# Designing a minibinder against a Sphingobium ClbS/DfsB family protein

The site on this target, a ClbS/DfsB family four-helix bundle protein from an unclassified Sphingobium, posed a problem of mixed chemistry. Its largely helical surface set leucines and isoleucines among acidic and basic side chains, so a binder had to cover greasy patches while accommodating charges of both signs.

Target sequence: MTDPIADIRARFAPILAEVEGALARREEQYPALVQAGRMDQQAATREIEIWSAIVADWQRVVTGTGPQGTHATLQEKIEILIEGIARYGPALGREIATLSDNIRQDCLEISDHAYLSDRYGQRVARYIELLTSRDRLMDLAILYHSELPGSPLWRGFWRGIDAYLSFHQDARTTAKQHEAA

Starting binder, 71 residues: MSFSDSSELNYYSDDEEDKKFVKEQKELIKKKFKEFSTPKYKNLTLEEVREEIEKALKIFVFKKKGLKVKQ

Predicted starting complex, target first:
């Protein structure tokens, strides 16, 4: 914890792992779905391209090098994250249905995942695992949404990251502008 | 076991109930983003936005499975 850049990398490493997993799963599974006629080829290709753009963004945040994923728009990134979030719904529903009434009620009322995991252990482990992955995608969708021009939630996230990295890396940060996204 | 239950792709299936569930979740999330795009929400933090959407999704999951949702 003596290197501020290492601190940023550690904070965002779980986010990078999540989106790398999402990309890898699609690269592994989509060809078979297309061959079976269950998914359109052009849609599969575009989804993989959009996920690769998200991965590029977060590889840059975590490693401090590499391009932004400008080959996909903010709107495309938001939409594919919404789709990813929604796809956790059926699994979460099945997991909730397996819990006893008292555990289920606590899961409904309490949002602190660490508390639930500490109290109920393995009984909620799979539910919490699914929620954690979905929540990572949700955080990303909100973050990208907040970068849309005119958003009341606008935060200038990429500008802040570039400034932080430049401060600690002797201003060698590539000139990037989040407004052009 | 071909386990991908911990990922969103294990639910890319021909099950019509799952497809409907996913579609309804997408619409709920989009509706929430539309609400948060209005000026009255300009002071919300990212954490507050996430909590609001997460609450809505959680309530939807419980109701879709016929489970009790208290107050």
């Amino acid at each position: 914890m003596t290197d501020p850049i290492a601190d940023i990398r550690a904070r965002f490493a779980p986010i990078l792992a999540e989106v790398e997993g999402a990309l890898a799963r699609r690269e592994e599974q989509y060809p078979a779905l297309v061959q079976a006629g269950r998914m359109d080829q052009q849609a599969a290709t575009r989804e993989i391209e959009i996920w690769s753009a998200i991965v590029a963004d977060w590889q840059r945040v975590v490693t401090g090098t590499g391009p932004q994923g400008t080959h996909a728009t903010l709107q495309e990134k938001i939409e594919i994250l919404i789709e990813g979030i929604a796809r956790y719904g059926p699994a979460l529903g099945r997991e909730i249905a397996t819990l006893s009434d008292n555990i289920r009620q606590d899961c409904l009322e309490i949002s602190d995942h660490a508390y639930l995991s500490d109290r109920y252990g393995q009984r909620v482990a799979r539910y919490i695992e699914l929620l954690t992955s979905r929540d990572r995608l949700m955080d990303l969708a909100i973050l990208y949404h907040s970068e849309l021009p005119g958003s009341p939630l606008w935060r200038g996230f990429w500008r802040g990251i570039d400034a932080y990295l430049s401060f600690h890396q002797d201003a060698r940060t590539t000139a990037k502008q989040h407004e052009a996204a | 076991m071909s386990f991908s239950d911990s990922s969103e792709l294990n639910y890319y299936s021909d099950d019509e109930e799952d497809k409907k569930f996913v579609k309804e979740q997408k619409e709920l999330i989009k509706k929430k983003f539309k609400e948060f795009s209005t000026p009255k929400y300009k002071n919300l933090t990212l954490e507050e936005v996430r909590e609001e959407i997460e609450k809505a999704l959680k309530i939807f999951v419980f109701k879709k499975k016929g489970l009790k949702v208290k107050q």

All structures and outcomes here were computed, and none was checked by experiment. Each design was made from the baseline, the best binder up to that point, and compared with it. Substitutions were always in the binder and were carried forward only where stated.

## 1. Tyrosine 12 to aspartate

Binder loop residue Tyr12 lay against target Leu33 and hydrogen-bonded to the backbone of target Arg38. With aspartate introduced, the predicted verdict for binding was no change. Asp12 found no steady partner, which suggested that the tyrosine's contacts were dispensable.

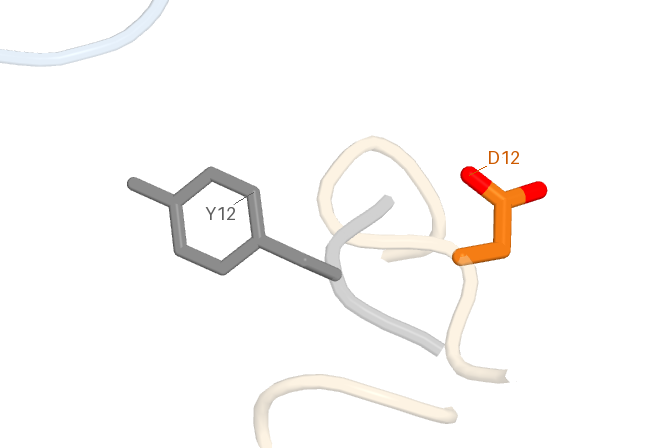
Tyrosine 12 to aspartate, with the old binder overlaid on the new pose and no target residue near enough to draw; close-ups show old side chains in gray, new ones in orange and target residues in blue. In every panel, a dashed line is a polar contact in that particular model; only those that persist from model to model count as bonds in the text.

## 2. Phenylalanine 21 to valine and serine 37 to methionine

In binder helix 2, Phe21 covered target Gly89 and Pro90, while Ser37 grazed target His145 and Pro152. The pair likely made the binder neither tighter nor looser than the baseline. Val21 kept the same partners, and Met37 rested on target His145 and Ser151. Backbone hydrogen bonds also appeared nearby, though a gain at one position could have masked a loss at the other.

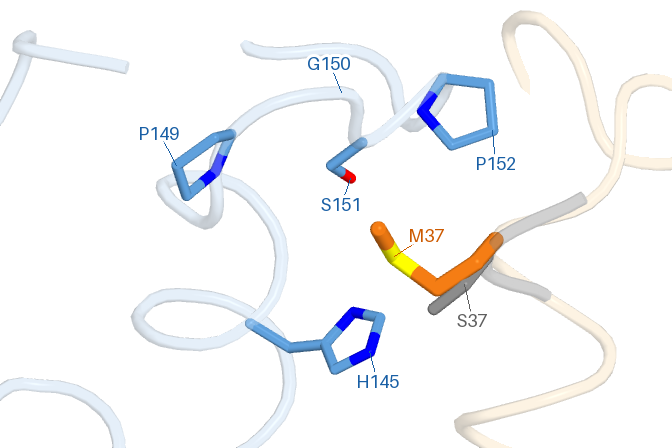
Serine 37 to methionine, with target His145, Ser151 and Pro152 among the residues drawn.

## 3. Glutamate 52 to alanine

Glu52, in binder helix 3, had no stable contact with the target. For the alanine variant, expected binding was on par with the baseline's. Ala52 made no lasting contact either, so the removed charge probably lay outside the interface.

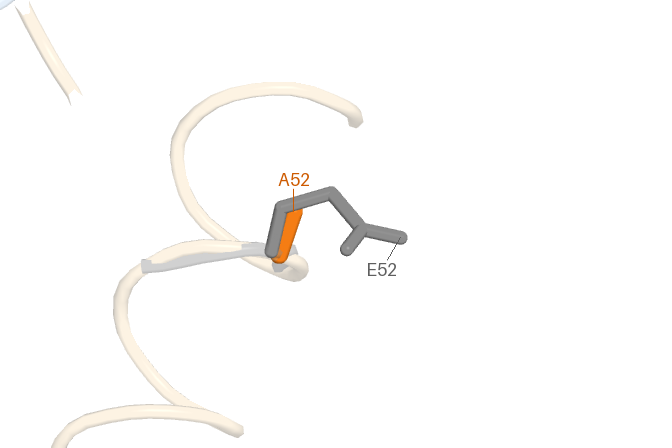
Glutamate 52 to alanine, with no target residue near enough to draw.

## 4. Serine 6 to tyrosine

Ser6, in binder helix 1, sat against target Glu129. As for placing tyrosine there, predicted binding was unaffected. The ring only brushed target Arg126 and Leu130, apparently burying too little surface to matter.

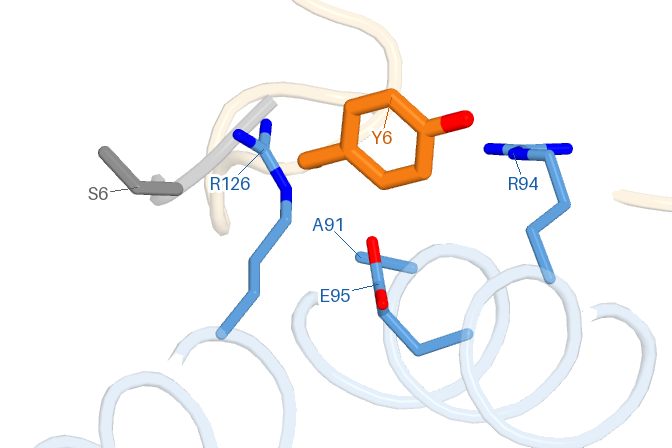
Serine 6 to tyrosine, with the old binder overlaid on the new pose, near target Ala91, Arg94, Glu95 and Arg126.

## 5. Leucine 67 to phenylalanine

Leu67, in the loop after binder helix 3, leaned on target Ile96 and Arg104. What phenylalanine did was boost predicted binding, and this design became the baseline.

Phe67 kept both partners and also reached target Ala97. Nearby, binder Val61 settled against target Leu92 and Ile96, and binder Lys65 against the same isoleucine. The broad, flat ring probably covered this nonpolar patch more fully than leucine had, while helping the end of the helix to seat. An arginine can also suit an aromatic neighbour, since it offers a hydrocarbon stem and a flat charged head.

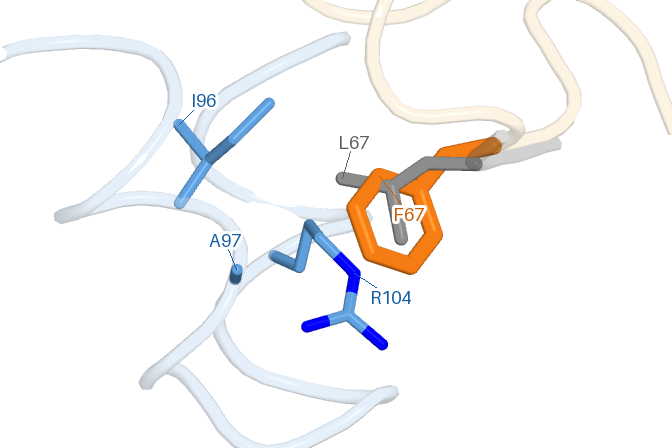
Leucine 67 to phenylalanine, with target Ile96, Ala97 and Arg104.

## 6. Leucine 9 to valine

In the new baseline, Leu9 of binder helix 1 rested on target Tyr88. Carrying valine, the binder was predicted to attach with equal firmness. Val9 still met that tyrosine, so a shorter hydrophobic side chain seemed sufficient for the contact.

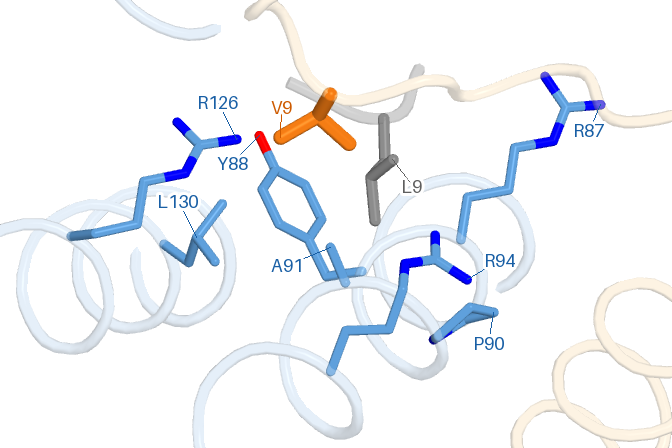
Leucine 9 to valine, with target Arg87, Tyr88 and surrounding residues.

## 7. Serine 37 to glutamate

Binder Ser37 lay at the fringe of target His145 and Pro152. When glutamate was introduced, the computed verdict was no change in binding. Glu37 pressed against the histidine and hydrogen-bonded to it. At an interface edge, such a bond may do little more than replace one with water.

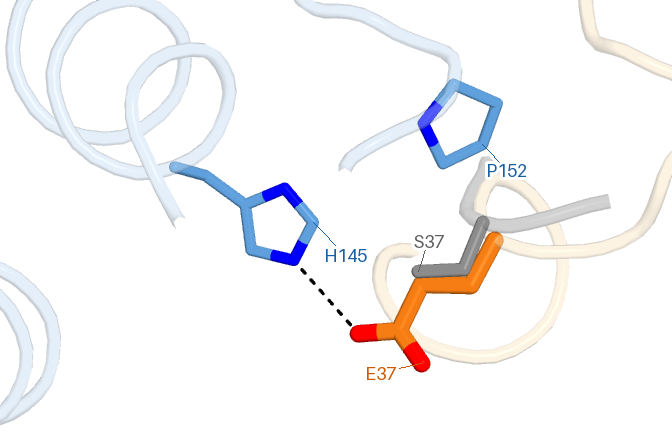
Serine 37 to glutamate, with target His145 and Pro152.

## 8. Serine 6 to tyrosine with Phe67 present

Binder Ser6 now only skimmed target Arg126. Tyrosine likely left the binder neither tighter nor looser than the baseline. This time the ring had no steady target contact, consistent with a loosely placed helix 1.

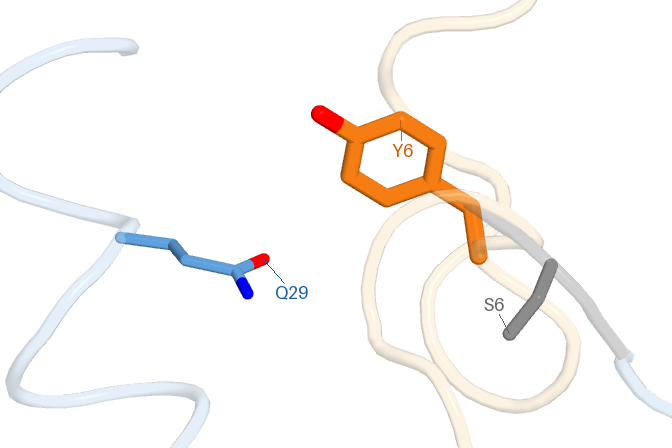
Serine 6 to tyrosine, with the old binder overlaid on the new pose, near target Gln29.

## 9. Serine 6 to tyrosine and glutamate 51 to lysine

Binder Ser6 grazed target Arg126, and Glu51 in binder helix 3 had no regular partner. For this variant, binding was expected to match the baseline's. Tyr6 lay against target Arg126 and Glu129, but those contacts were perhaps too exposed to add much. Lys51 stayed clear of the target, which probably made its reversed charge unimportant.

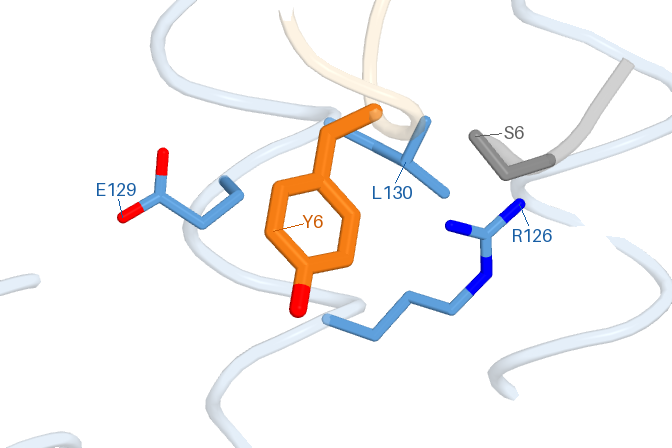
Serine 6 to tyrosine, with the old binder overlaid on the new pose, near target Arg126, Glu129 and Leu130.

## 10. Phenylalanine 21 to leucine

Binder Phe21 lay over target Gly89 and Pro90. On the matter of leucine, modelled binding was unaffected. Leu21 covered the same residues, although some helix 3 packing was lost elsewhere. Glycine and proline present a shallow surface, which apparently did not require an aromatic ring.

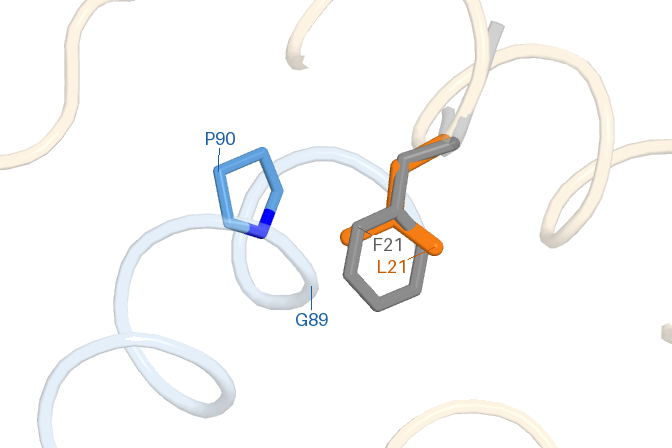
Phenylalanine 21 to leucine, with target Gly89 and Pro90.

## 11. Leucine 9 to glutamate and lysine 42 to threonine

Binder Leu9 contacted target Tyr88, while binder loop residue Lys42 just reached target Pro152. What the pair did was leave predicted binding as it was. Glu9 gave up the tyrosine and only brushed target Arg87, and Thr42 stayed in marginal contact with the proline. Even hydrophobic character therefore seemed optional at position 9.

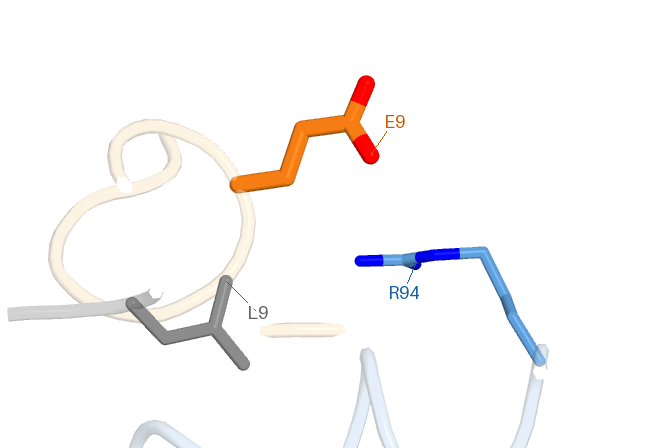
Leucine 9 to glutamate, with the old binder overlaid on the new pose, near target Arg94.

## 12. Glutamate 8 to glycine and threonine 38 to phenylalanine

Glu8 in binder helix 1 lightly touched target Arg25 and Tyr88, and binder loop residue Thr38 skimmed target Pro152. Carrying both substitutions, the binder was expected to attach as firmly as before. Gly8 grazed target Arg87, while Phe38 found no stable partner. A large ring presumably offered little without a surface to cover.

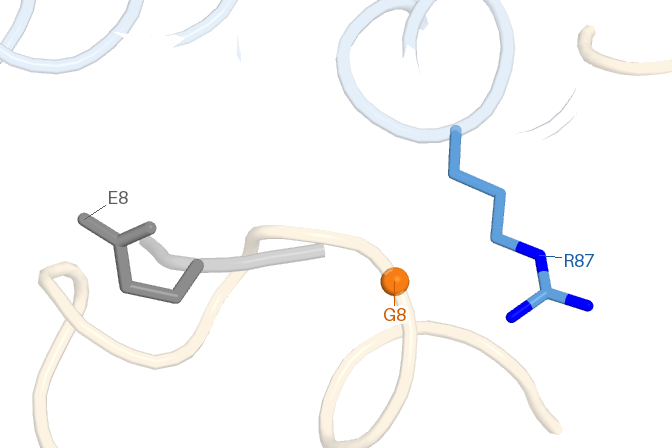
Glutamate 8 to glycine, with the old binder overlaid on the new pose, near target Arg87.

## 13. Serine 4 to glutamate and glutamate 54 to serine

Ser4, near the binder's N terminus, brushed target Gln29. Glu54, in binder helix 3, sat at the edge of target Arg134 and Asp135. With both substitutions introduced, the predicted verdict was improvement, and they joined Phe67 in the baseline.

Glu4 made no steady contact, whereas Ser54 hydrogen-bonded to target Asp135. In the starting design, Glu54 had placed its negative charge close to that aspartate, so a small neutral hydroxyl plausibly replaced repulsion with a favorable bond. Neither substitution was tried alone, however, and the credit could not be assigned. Contacts also shifted elsewhere: binder Tyr11 and Tyr12 gained packing on target Arg87 and Met39, respectively, while helix 3 lost some around target Ile142 and Leu153.

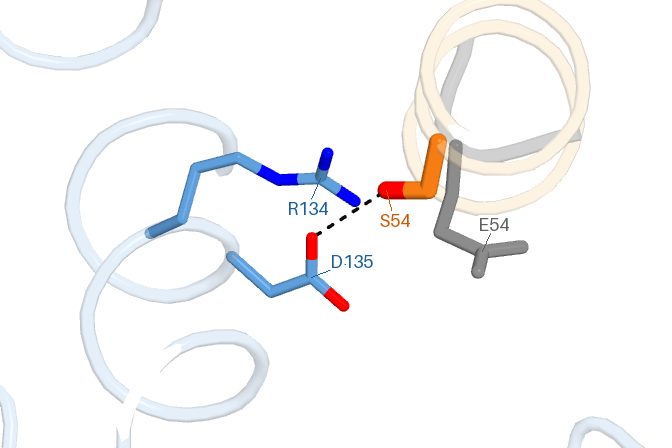
Glutamate 54 to serine, with target Arg134 and Asp135.

## 14. Lysine 30 to asparagine

Lys30, in binder helix 2, formed a salt bridge with target Glu79. Asparagine likely made the binder neither tighter nor looser. Asn30 only grazed target Ile82, and binder Lys26 also lost its bridge to target Glu79. These ion pairs may have been worth little, as is common where water competes for the charges.

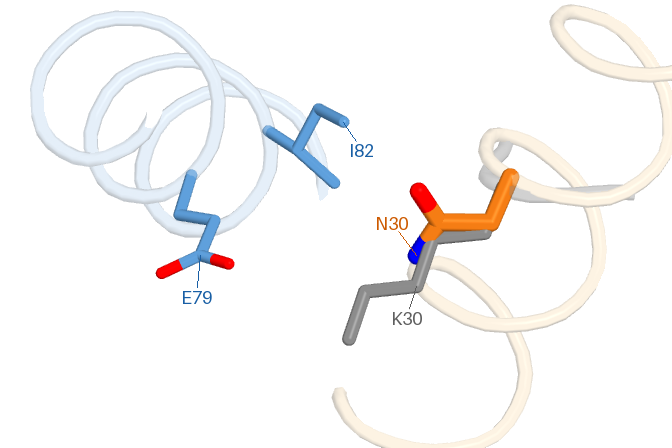
Lysine 30 to asparagine, with target Glu79 and Ile82.

## 15. Asparagine 10 to alanine

Binder loop residue Asn10 made glancing contact with target Arg94. For the alanine variant, expected binding was level with the baseline's. Ala10 instead skimmed target Arg25, Arg26 and Arg87, suggesting that this segment could shift without either side chain anchoring it.

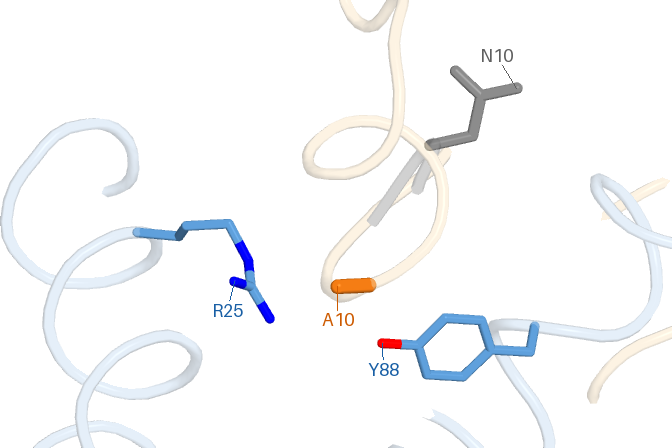
Asparagine 10 to alanine, with the old binder overlaid on the new pose, near target Arg25 and Tyr88.

## 16. Serine 6 to tyrosine and lysine 65 to methionine

Binder Ser6 had no steady partner in this baseline, while Lys65 in helix 3 lay across target Gly93 and Ile96. As for changing both, computed binding was unaffected. Tyr6 now leaned on target Arg94, and Met65 kept the lysine's partners. The lysine's hydrocarbon stem had probably supplied much the same packing as methionine did.

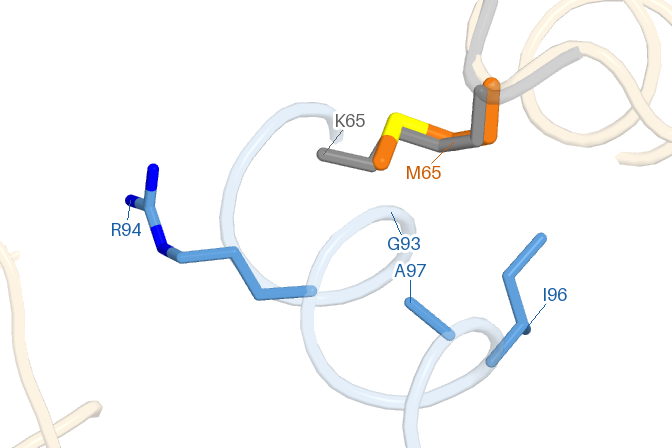
Lysine 65 to methionine, with target Gly93, Arg94, Ile96 and Ala97.

## 17. Valine 49 to lysine and valine 61 to isoleucine

In binder helix 3, Val49 touched target Ile142, and Val61 touched target Leu92 and Ile96. Together, the substitutions left predicted binding as it was. Both new residues retained those partners. Lysine may have packed through its stem with its charge in water, while isoleucine's extra carbon reached no additional residue.

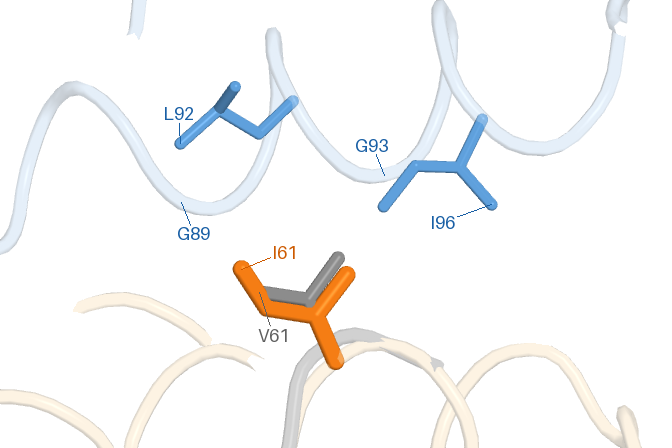
Valine 61 to isoleucine, with target Gly89, Leu92, Gly93 and Ile96.

## 18. Serine 6 to tyrosine and aspartate 18 to glutamine

Binder Ser6 lacked a stable contact, while Asp18 in helix 2 rested on target Pro90 and formed a salt bridge with target Arg94. Carrying this pair, the binder was predicted to attach with equal firmness. Gln18 kept only a light touch on both residues, and binder Asp14 lost its bridge to target Arg38. Tyr6 moved against target Arg25 and Gln29. The contacts did not reveal whether these changes offset one another or each mattered little.

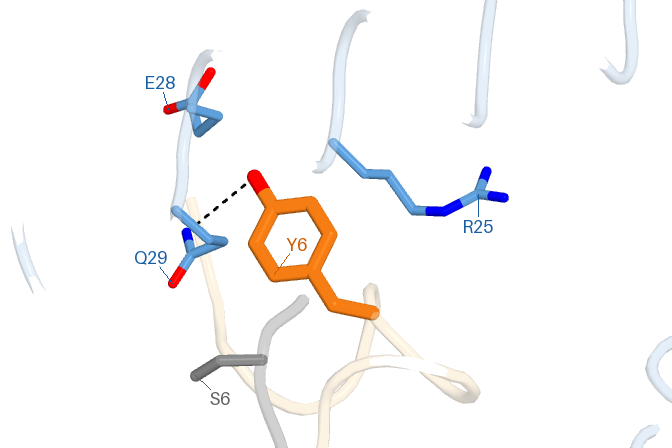
Serine 6 to tyrosine, with the old binder overlaid on the new pose, near target Arg25, Glu28 and Gln29.

## The final design

Design 13 was the best overall, combining leucine 67 to phenylalanine, serine 4 to glutamate and glutamate 54 to serine. It was predicted to bind better than the starting binder, with a confidently modelled interface.

Final sequence: MSFEDSSELNYYSDDEEDKKFVKEQKELIKKKFKEFSTPKYKNLTLEEVREEISKALKIFVFKKKGFKVKQ

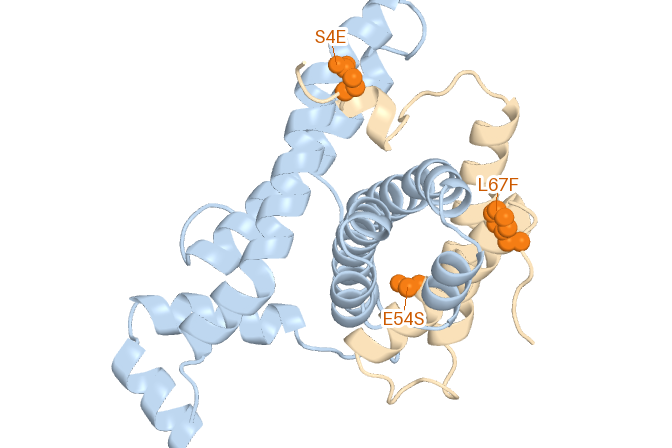
The final complex, with the target in pale blue, the binder in pale orange and side chains that differ from the start as orange spheres.

## What the predictions favored

Binder helices 2 and 3 and the following loop carried most of the modelled interface. The clearest preference was for an aromatic ring at binder position 67, over target Ile96, Ala97 and Arg104, alongside nonpolar packing from positions 61, 62 and 65. The predictions also favored a small neutral hydrogen-bonding residue at position 54, facing target Asp135, although serine was only tried together with Glu4.

Binder Ile29 and Phe33 covered target Ile82, with Phe33 extending to target Ile142, and binder Lys26 and Arg50 paired with target Glu83 and Asp139, respectively. None of these was substituted, so their importance was inferred from contacts alone. Position 21 accepted smaller hydrophobic side chains.

No design was predicted to bind worse, so the cautions were tentative. The predictions argued for avoiding an acid beside target Asp135, and against relying on added bulk or peripheral polar contacts. In particular, tyrosine at binder position 6 kept changing partners and never brought a predicted gain.